# Designing an antibody Fv against a T9SS sorting domain protein

Target, a Chitinophagaceae T9SS type A sorting domain-containing protein (possibly one domain of it): MINEVLVNPDPFTNAFTLEINCNQNLHAIVRLINAEDRIVKLFSWYLLKGANITSIEDISSTVGGKCRLDVINQDGTLLHTIDVTQSN

Starting Fv: VH: EVQLVESGGGVVQPGRSLRLSCAASGFTFSDNVMHWVRQAPGKGPEWVAVILLDNSDKHSADSVKGRFTISRDNSFNTLYLQMNSLGPEDTAVYYCARHLFPTRKDDDGGIRLFWGQGTLVTVSS VL: QSVLTQPPSVSGAPGQRVTISCTGSSSNIGAGWRVHWYQQLPGRAPKLLIFDNNKRASGVPDRFSGSKSGTSASLAITGLQTEDEAYYYCQSYGDTFERLVFGGGTKVTVL

Predicted structure:
């Protein structure tokens, strides 16, 4: 379903561009977990076959570090997970 | 243990306002999407409102839009429902509900709800 | 009216099988959203029984089962017991996970 997930920049400070490439249309749920293991972004995105691009902004953290970005299907299946790095 | 405890229900006259609270414990409240759901006597549940991770992302059912406002205080782990212009049709048990998402790929729990115990609101003329 | 349609009641003798239908539309169940089932005993909050169409919640006996097909879902109770007498509700989502939709409820009576 998901061919790739790209984040730019990585490392990021408080924002990044998210690109999701998929091989079919799907209802996705996107979740960003910061280095303190706290969910800081959660939203729905109807992905179309091909490239899908959005901005993720105003990302708060008290410390930088390794974050996790999850792509979840509408049935709760975790389709894709990547690590991204937040600068402090 | 996970707990959701609703309060603030009671008997009120039509046209009045009431504020419901839901105290959350046993989980990281600020990481959870929250709902209010109501159930009128003898009827099935009806979704009232949702709030995402902060007060900027929320919306409500058409039946209460403009009259009810969901909000949260993440510092005190509390969910609120401000109910204005109450009518008899608003008589119900009001539940807060935690929206659960899977935490890891090997988590066989899906997207589901955890319900509180409810608080009764009676609007009587 | 409830967004999902359930029969108002079903009944069966102990040991029998009963089924409860939950009929939705192309904007909810038919769009691929999963169906969840709740059991509600008198005076209590609803408790999760079946999630993701057919998965039993922790502690739920395997005589409870769920299925989904097209725009509809079904809950089956086999080997009906007196403690199964309760209200049962189906639940799904509308256009996003943010909008919940519910059935009107079905009272199961054990004869």
């Amino acid at each position: 379903m998901i061919n790739e997930v790209l984040v730019n920049p990585d490392p990021f400070t408080n924002a990044f561009t998210l690109e999701i490439n998929c091989n079919q249309n799907l209802h996705a749920i996107v979740r960003l977990i910061n280095a303190e293991d706290r969910i800081v972004k959660l939203f729905s995105w109807y992905l179309l076959k091909g490239a899908n691009i959005t901005s993720i902004e105003d990302i708060s953290s008290t410390v930088g570090g390794k974050c996790r970005l999850d792509v979840i299907n509408q049935d709760g299946t975790l389709l894709h997970t990547i690590d991204v790095t937040q600068s402090n | 243990e996970v707990q959701l405890v609703e309060s603030g229900g009671g008997v009120v006259q039509p046209g009045r306002s009431l504020r419901l609270s839901c105290a959350a414990s046993g989980f990281t409240f600020s990481d959870n999407v929250m709902h209010w759901v109501r159930q009128a006597p003898g009827k099935g549940p009806e979704w009232v409102a949702v709030i995402l991770l902060d007060n900027s992302d929320k919306h409500s059912a058409d039946s209460v839009k403009g009259r009810f406002t969901i909000s949260r205080d993440n510092s005190f782990n509390t969910l609120y429902l401000q109910m204005n212009s109450l009518g008899p049709e608003d008589t119900a048990v009001y539940y807060c509900a935690r929206h659960l998402f899977p935490t890891r790929k090997d988590d066989d729990g899906g997207i589901r709800l955890f319900w509180g115990q409810g608080t009764l609101v009676t609007v009587s003329s | 009216q409830s967004v999902l349609t359930q029969p108002p009641s079903v009944s069966g003798a102990p040991g029998q099988r009963v089924t409860i239908s939950c009929t939705g539309s192309s904007s909810n169940i038919g769009a691929g959203w999963r169906v969840h089932w709740y059991q509600q005993l008198p005076g209590r909050a609803p408790k999760l029984l079946i999630f993701d169409n057919n998965k039993r919640a922790s502690g739920v006996p395997d005589r409870f089962s769920g299925s989904k097909s097209g725009t509809s879902a079904s809950l089956a109770i086999t080997g009906l017991q007196t403690e199964d007498e309760a209200y049962y509700y189906c639940q799904s989502y509308g256009d996003t996970f943010e909008r919940l939709v519910f059935g009107g409820g079905t009272k199961v009576t054990v004869l």

The site spans strand residues His27 to Ile29, Arg31, Val40 to Ser44, Arg68, Asp70 and Ile72, plus loop residues Arg38, Ile39, Asn73 to Gly76 and Leu78. Binder residues carry H: (heavy chain) or L: (light chain), numbered sequentially along each chain; unprefixed residues are the target's.

Nothing here is measured: every structure and every effect on binding is a model's prediction. Each design modifies the running best, initially the starting Fv.

## The heavy-chain loops and their neighbours

Design 1. Does H:L52W + H:T103Y + L:T96S reduce the binder's hold on the target?

Result: Yes, the predicted hold is reduced. Beforehand, H:Leu52 grazes Leu42, the H:Thr103 backbone hydrogen-bonds to Arg68, and L:Thr96 rests against Ser44. The variant cannot be placed reliably, so no single substitution can be blamed.

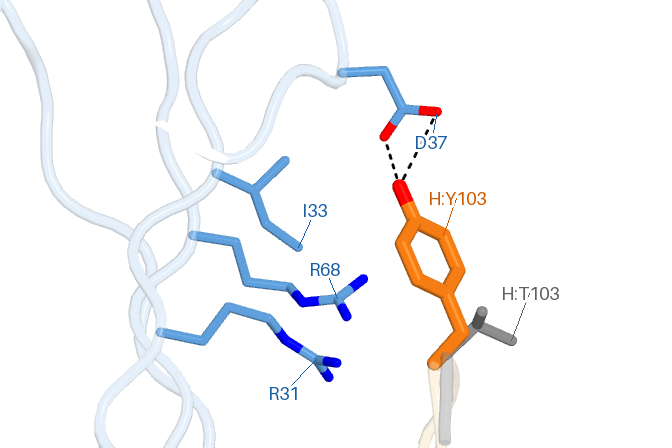
H:T103Y near Arg31, Ile33, Asp37 and Arg68, with the old side chain gray, the new one orange and target residues blue. Each close-up shows one of several predicted models, with close polar atoms joined by dashes; only those that persist from model to model count as bonds in the text.

Design 2. Say we engineer in H:D31S + H:T103K + L:G32S. Gain, loss or no real change?

Result: A predicted gain, making this the running best. In CDR-H1, H:Ser31 gives up aspartate's salt bridge with Arg38 but keeps the hydrogen bond to the Ile39 backbone. H:Lys103 retains the backbone bond to Arg68, L:Ser32 skims Gln74 and Asp75, and L:Arg34 gains a bond to the Asp75 backbone. The credit cannot be divided.

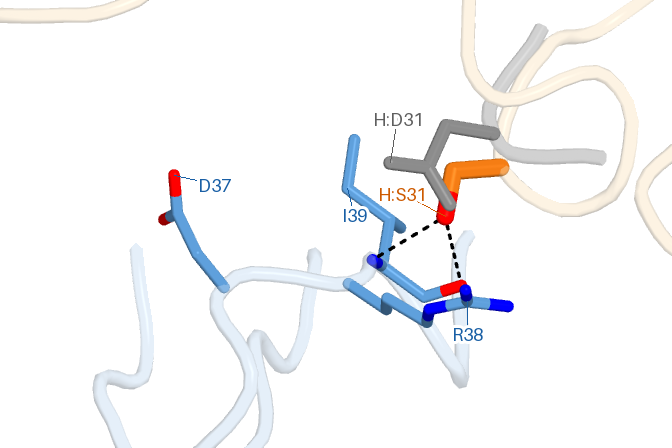
H:D31S beside Asp37, Arg38 and Ile39.

Design 3. Tighter or looser after H:S31Q + H:P102G + L:E98Q?

Result: Far looser, the model predicts, with no dependable placement. H:Pro102 had leaned on Gly76 and bonded to Arg31 through its backbone, so glycine may make CDR-H3 too flexible. Disturbing H:Ser31 at Ile39 or L:Glu98 near Ser44 could also be responsible.

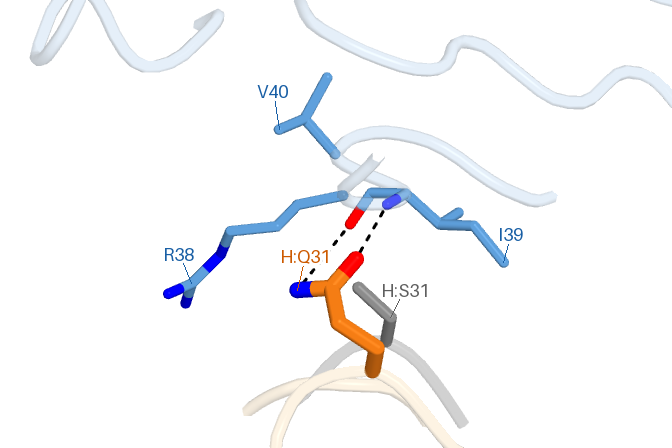
H:S31Q beside Arg38, Ile39 and Val40.

## Around the Leu42 strand

Design 4. Is H:L52W alone likely to make the binder stickier?

Result: No, it is predicted to be less sticky. Where leucine in CDR-H2 only grazed Leu42, tryptophan covers Leu42, Phe43 and Ser44. However, H:Leu53 loses Ile39 and Val40, and L:Phe97 loses Leu42, suggesting that the large ring displaces its neighbours.

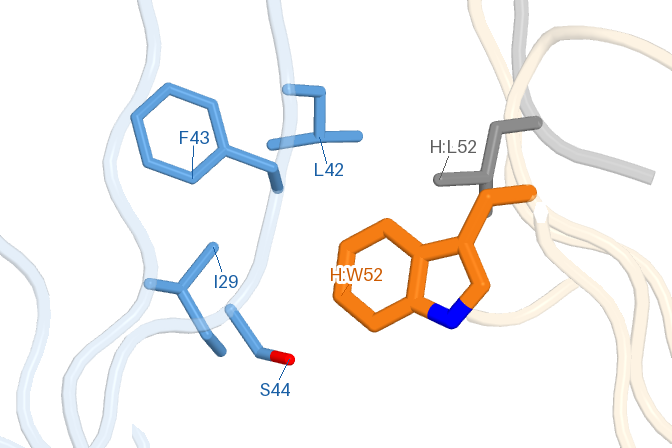
H:L52W with Ile29, Leu42, Phe43 and Ser44.

Design 5. Would swapping the running best for H:T28W + H:L52W + L:T96S improve our hit?

Result: Yes, a predicted improvement, and it becomes the running best. H:Trp52 now reaches Ile29 as well as Leu42 to Ser44. H:Trp28 lies against Arg38, as threonine did, and L:Ser96 drops a faint contact with Ser44. H:Val33 meets Leu42, L:Trp33 meets His27, and L:Phe97 trades Leu42 and Ser44 for His27.

Since H:L52W alone fared worse, one or both companions make the difference. Perhaps the smaller serine leaves room to repack, or H:Trp28 offers arginine a broader face.

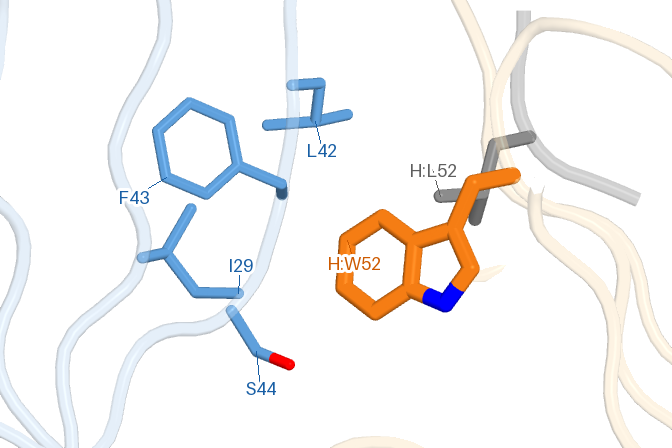
H:L52W in this combination, with Ile29, Leu42, Phe43 and Ser44.

Design 6. Would H:L53I hurt the binder's grip?

Result: Yes, the predicted grip is much weaker. H:Leu53 lies along Ile39 to Leu42, whereas the isoleucine variant finds no convincing position. Both residues are equally large and greasy, so branching closer to the backbone probably spoils the fit.

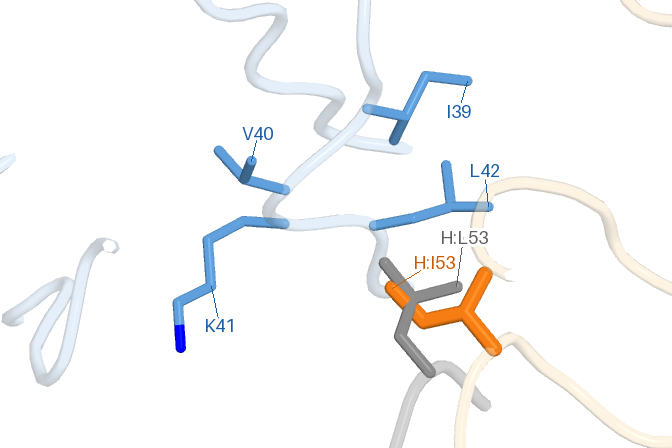
H:L53I along Ile39, Val40, Lys41 and Leu42.

Design 7. Does H:W52M + H:P102A + H:K103R reduce the hold?

Result: Yes, sharply in the prediction, and the docking becomes uncertain. The substitutions remove the ring covering Ile29 and Leu42 and alter the CDR-H3 residues whose backbone bonds to Arg31. Lost packing and a looser loop are both plausible causes.

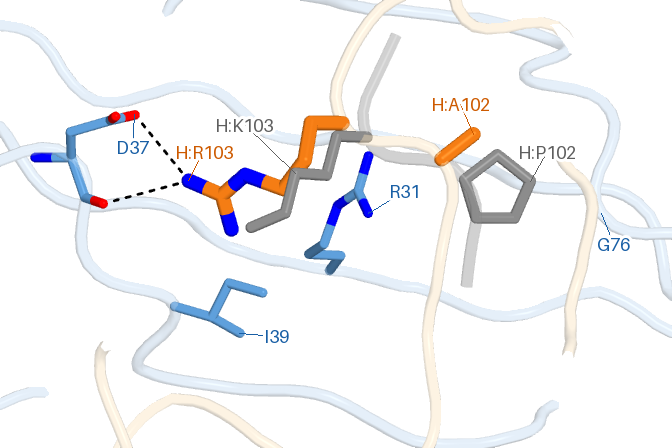
H:K103R + H:P102A near Arg31, Asp37, Ile39 and Gly76.

Design 8. Say we introduce L:E98Q. Gain, loss or no real change?

Result: A large predicted loss. L:Glu98 in CDR-L3 only brushes Ser44, and glutamine makes no lasting contact. L:Arg34 gains a bond to Thr77, but H:Val33 loses Leu42, H:Lys103 loses Arg31 and L:Trp33 loses His27. The charge may support the binder's arrangement indirectly; its direct contact does not explain the drop.

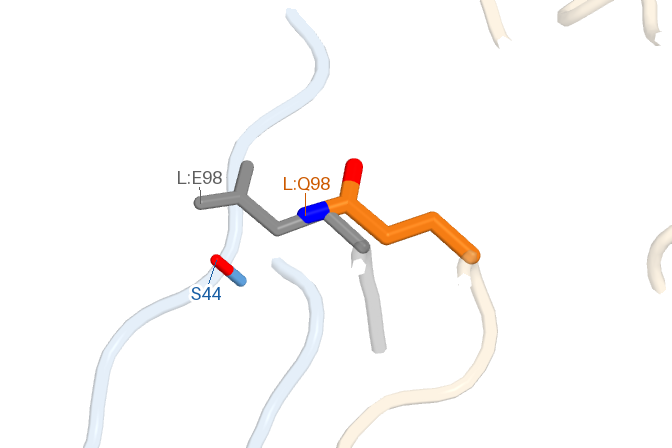
L:E98Q near Ser44.

## The Arg38 edge and the adjoining strand

Design 9. Tighter or looser after restoring the starting residues with H:W28T + H:S31D + L:S32G?

Result: Looser, as computed. H:Asp31 regains the Arg38 salt bridge, H:Ser30 also bonds to Arg38, and H:Thr28 still touches it. L:Gly32, like serine, skims Gln74. H:Pro102 gains Ile72, but H:Phe101 loses Leu42. The added polar contacts apparently do not make up for the changes in packing.

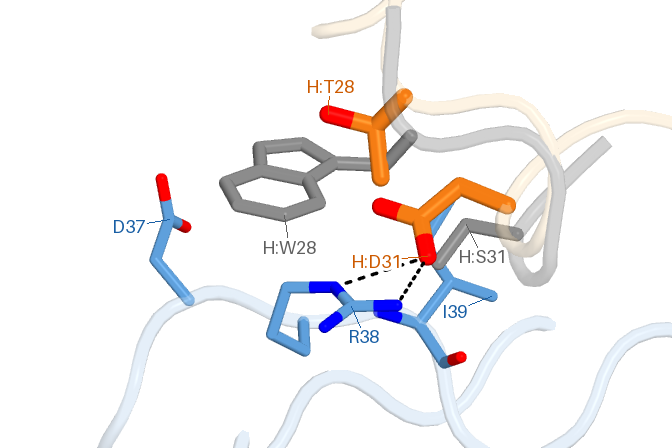
H:S31D + H:W28T beside Asp37, Arg38 and Ile39.

Design 10. Is H:S30Y + H:L53N + L:S32H likely to make the binder stickier?

Result: No, the model expects it to be far less sticky and cannot settle on a complex. Small serines near Ile39 and Gln74 become rings, while polar asparagine replaces the leucine along Ile39 to Leu42. Given design 6, losing that leucine is a suspect, though it is not isolated here.

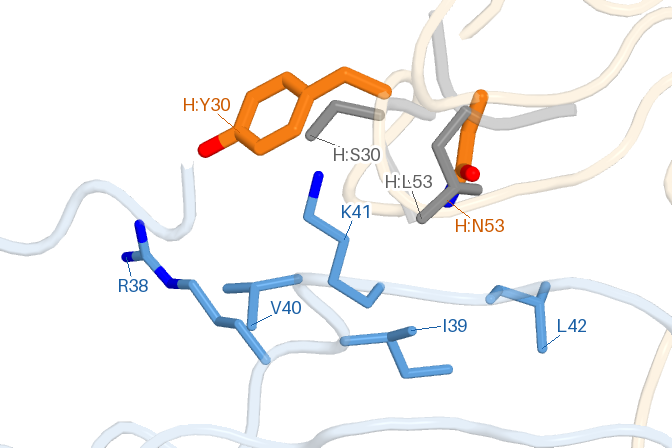
H:L53N + H:S30Y near Arg38, Ile39, Val40, Lys41 and Leu42.

Design 11. Would moving to H:W52R improve our hit?

Result: No, a large predicted setback. Arginine hydrogen-bonds to the Leu42 backbone but gives up tryptophan's coverage of Ile29 and Leu42 to Ser44. H:Val33 and H:Leu53 also lose Leu42. A flexible, charged side chain seems a poor cover for this largely hydrophobic patch.

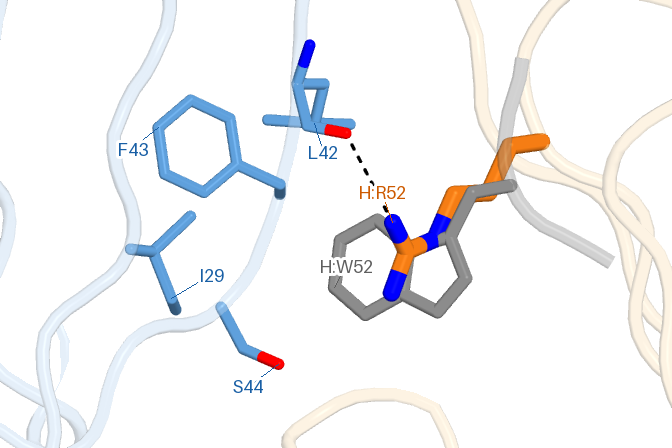
H:W52R with Ile29, Leu42, Phe43 and Ser44.

## The Ile29 patch and the Gln74 loop

Design 12. Would H:F101Y hurt the grip?

Result: Yes, predicted binding weakens. H:Phe101 in CDR-H3 touches Ile29 and Leu42; tyrosine keeps only Ile29. Its hydroxyl probably fits poorly among these nonpolar groups, and a new bond from L:Arg34 to the Asp75 backbone does not compensate.

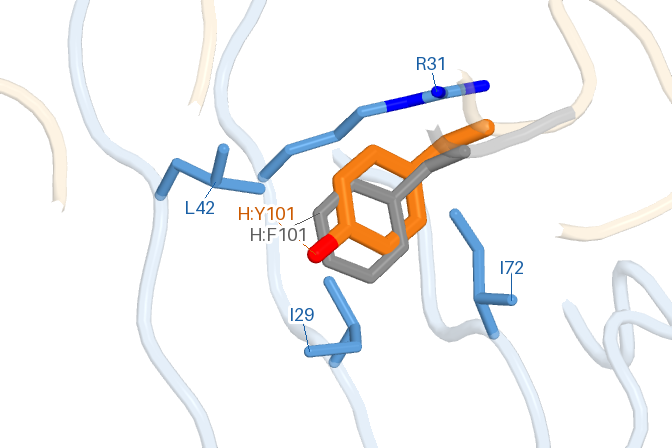
H:F101Y among Ile29, Arg31, Leu42 and Ile72.

Design 13. Does L:F97Q reduce the hold?

Result: Yes, the predicted hold falls steeply, and no trustworthy complex emerges. L:Phe97 spans His27 to Ile29, Asn73 and Gln74. Polar glutamine presumably cannot supply the nonpolar surface that joins this strand to the loop.

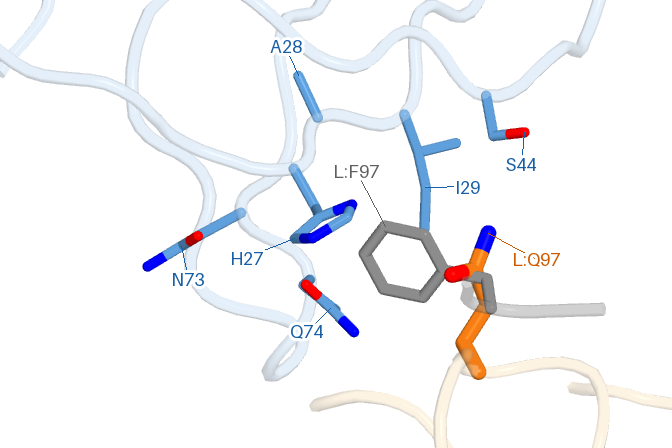
L:F97Q with His27, Ala28, Ile29, Ser44, Asn73 and Gln74.

Design 14. Say we make H:D57G + H:K103H + L:A31Y. Gain, loss or no real change?

Result: A large predicted loss. H:His103 keeps the backbone bond to Arg31 and adds bonds to Arg68 and Asp37. However, L:Tyr31 loses alanine's backbone bond to Gln74, and H:Gly57 loses a slight contact with Phe43. H:Trp52 also leaves Ile29, and H:Val33 leaves Leu42. Extra hydrogen bonds again accompany poorer central packing.

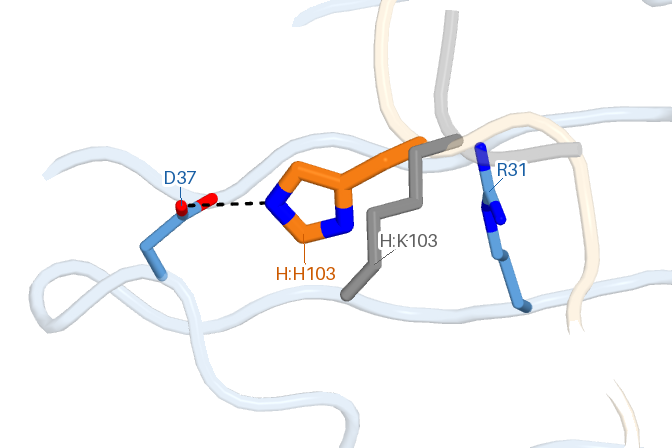
H:K103H near Arg31 and Asp37.

Design 15. Tighter or looser after H:S31G + L:D52G + L:F97M?

Result: Neither, really, in the prediction, so the running best stays. H:Gly31 loses the Ile39 backbone bond, L:Gly52 loses a faint touch on Asp75, and L:Met97 keeps only Ile29 of phenylalanine's partners. The binder shifts: H:Trp28 now bonds to the Ile39 backbone, H:Phe101 trades Leu42 for Ile72, and L:Trp33 meets Asp75. These contacts may offset the losses.

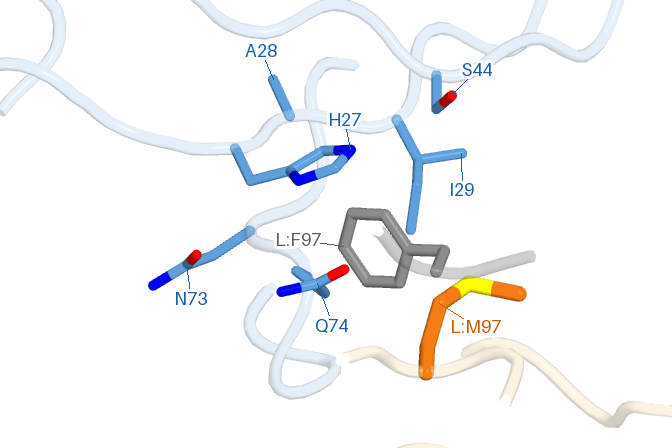
L:F97M with His27, Ala28, Ile29, Ser44, Asn73 and Gln74.

Design 16. Is H:I111L likely to make the binder stickier?

Result: No, less sticky by the model's estimate. Either CDR-H3 residue rests on Gly76. With leucine, L:Arg34 gains bonds to Asp75 and Thr77, but H:Lys103 loses Arg31, L:Ala31 loses Gln74 and L:Trp33 loses His27. Isoleucine's shape may help position the surrounding loops.

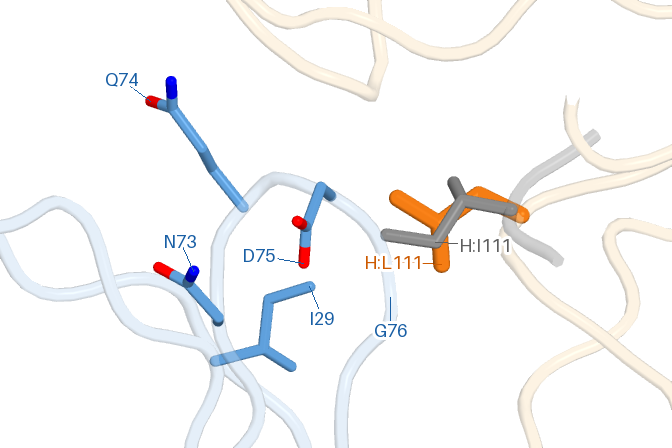
H:I111L near Ile29, Asn73, Gln74, Asp75 and Gly76.

## Both flanks of the site

Design 17. Would adopting H:L53V + H:I111V + L:D52L improve our hit?

Result: No, a large predicted setback, with no reliable binding position. The valines shorten the side chains facing Ile39 to Leu42 and Gly76, while leucine removes a charge near Asp75. H:Val53 branches near the backbone, like the isoleucine of design 6, but any of these substitutions could contribute.

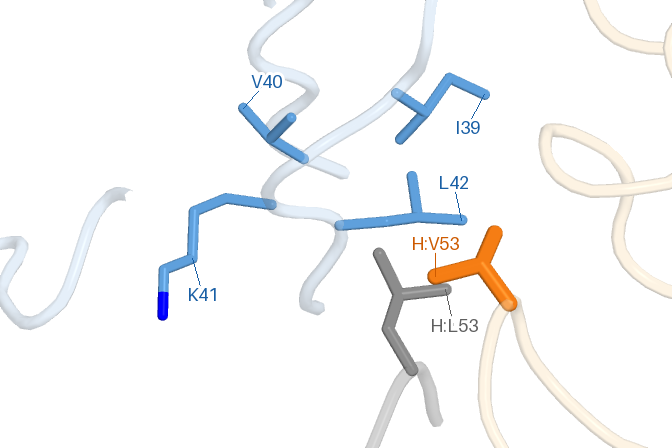
H:L53V along Ile39, Val40, Lys41 and Leu42.

Design 18. Would H:S31E hurt the grip?

Result: No, it is predicted to improve it, giving a new running best. H:Glu31 keeps serine's contact with Ile39 and the bond to its backbone, and adds packing and a salt bridge with Arg38. L:Phe97 loses Asn73. Aspartate also forms this bridge but is never tested alone; glutamate's extra length may let it pair without disturbing the central packing.

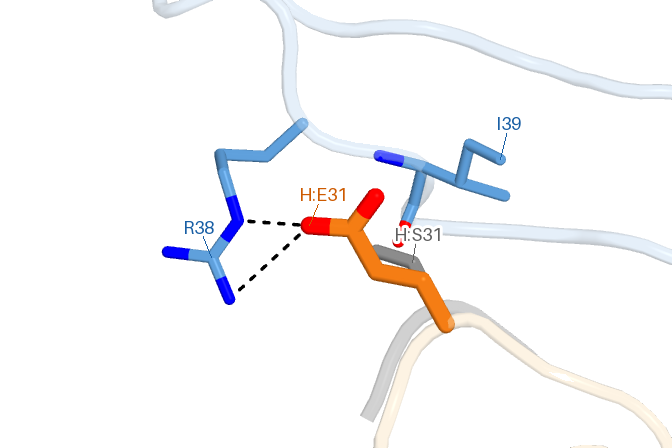
H:S31E beside Arg38 and Ile39.

## What this target wants

Design 18 is the overall best, carrying H:T28W + H:D31E + H:L52W + H:T103K + L:G32S + L:T96S. Its predicted binding is far better than the starting Fv's, although the modelled interface is only moderately confident.

Final Fv: VH: EVQLVESGGGVVQPGRSLRLSCAASGFWFSENVMHWVRQAPGKGPEWVAVIWLDNSDKHSADSVKGRFTISRDNSFNTLYLQMNSLGPEDTAVYYCARHLFPKRKDDDGGIRLFWGQGTLVTVSS VL: QSVLTQPPSVSGAPGQRVTISCTGSSSNIGASWRVHWYQQLPGRAPKLLIFDNNKRASGVPDRFSGSKSGTSASLAITGLQTEDEAYYYCQSYGDSFERLVFGGGTKVTVL

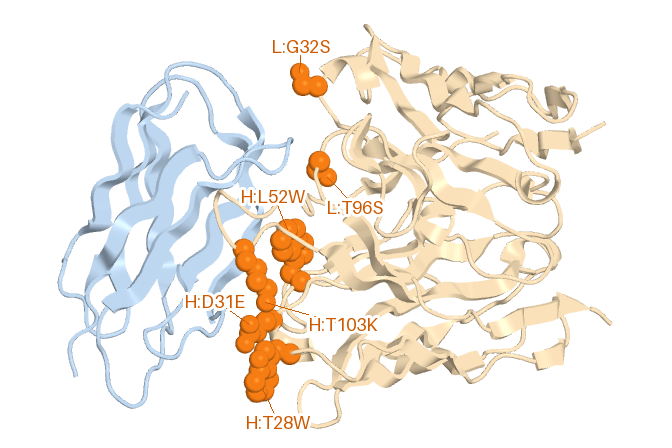
The final complex, with the target pale blue, the binder pale orange and side chains that differ from the start as orange spheres.

The predictions favor nonpolar cover over Ile29 and Leu42, supplied by H:Phe101, H:Leu53, H:Val33 and L:Phe97, together with H:Trp52 when H:Trp28 and L:Ser96 accompany it. Methionine at L:97 is tolerated in one combination, with a shifted binder.

Around this core, they favor glutamate at H:31 for Arg38 and the Ile39 backbone, and a CDR-H3 that keeps H:Pro102 and H:Lys103, whose backbone bonds to Arg31 and Arg68. The Gln74 to Gly76 loop is met by H:Ile111, L:Ala31, L:Trp33 and a salt bridge from L:Arg34 to Asp75.

They disfavor polar replacements in the core, branching near the backbone at H:53, leucine at H:111 and neutralizing L:Glu98. Above all, they discourage buying extra hydrogen bonds at the cost of packing around Ile29 and Leu42.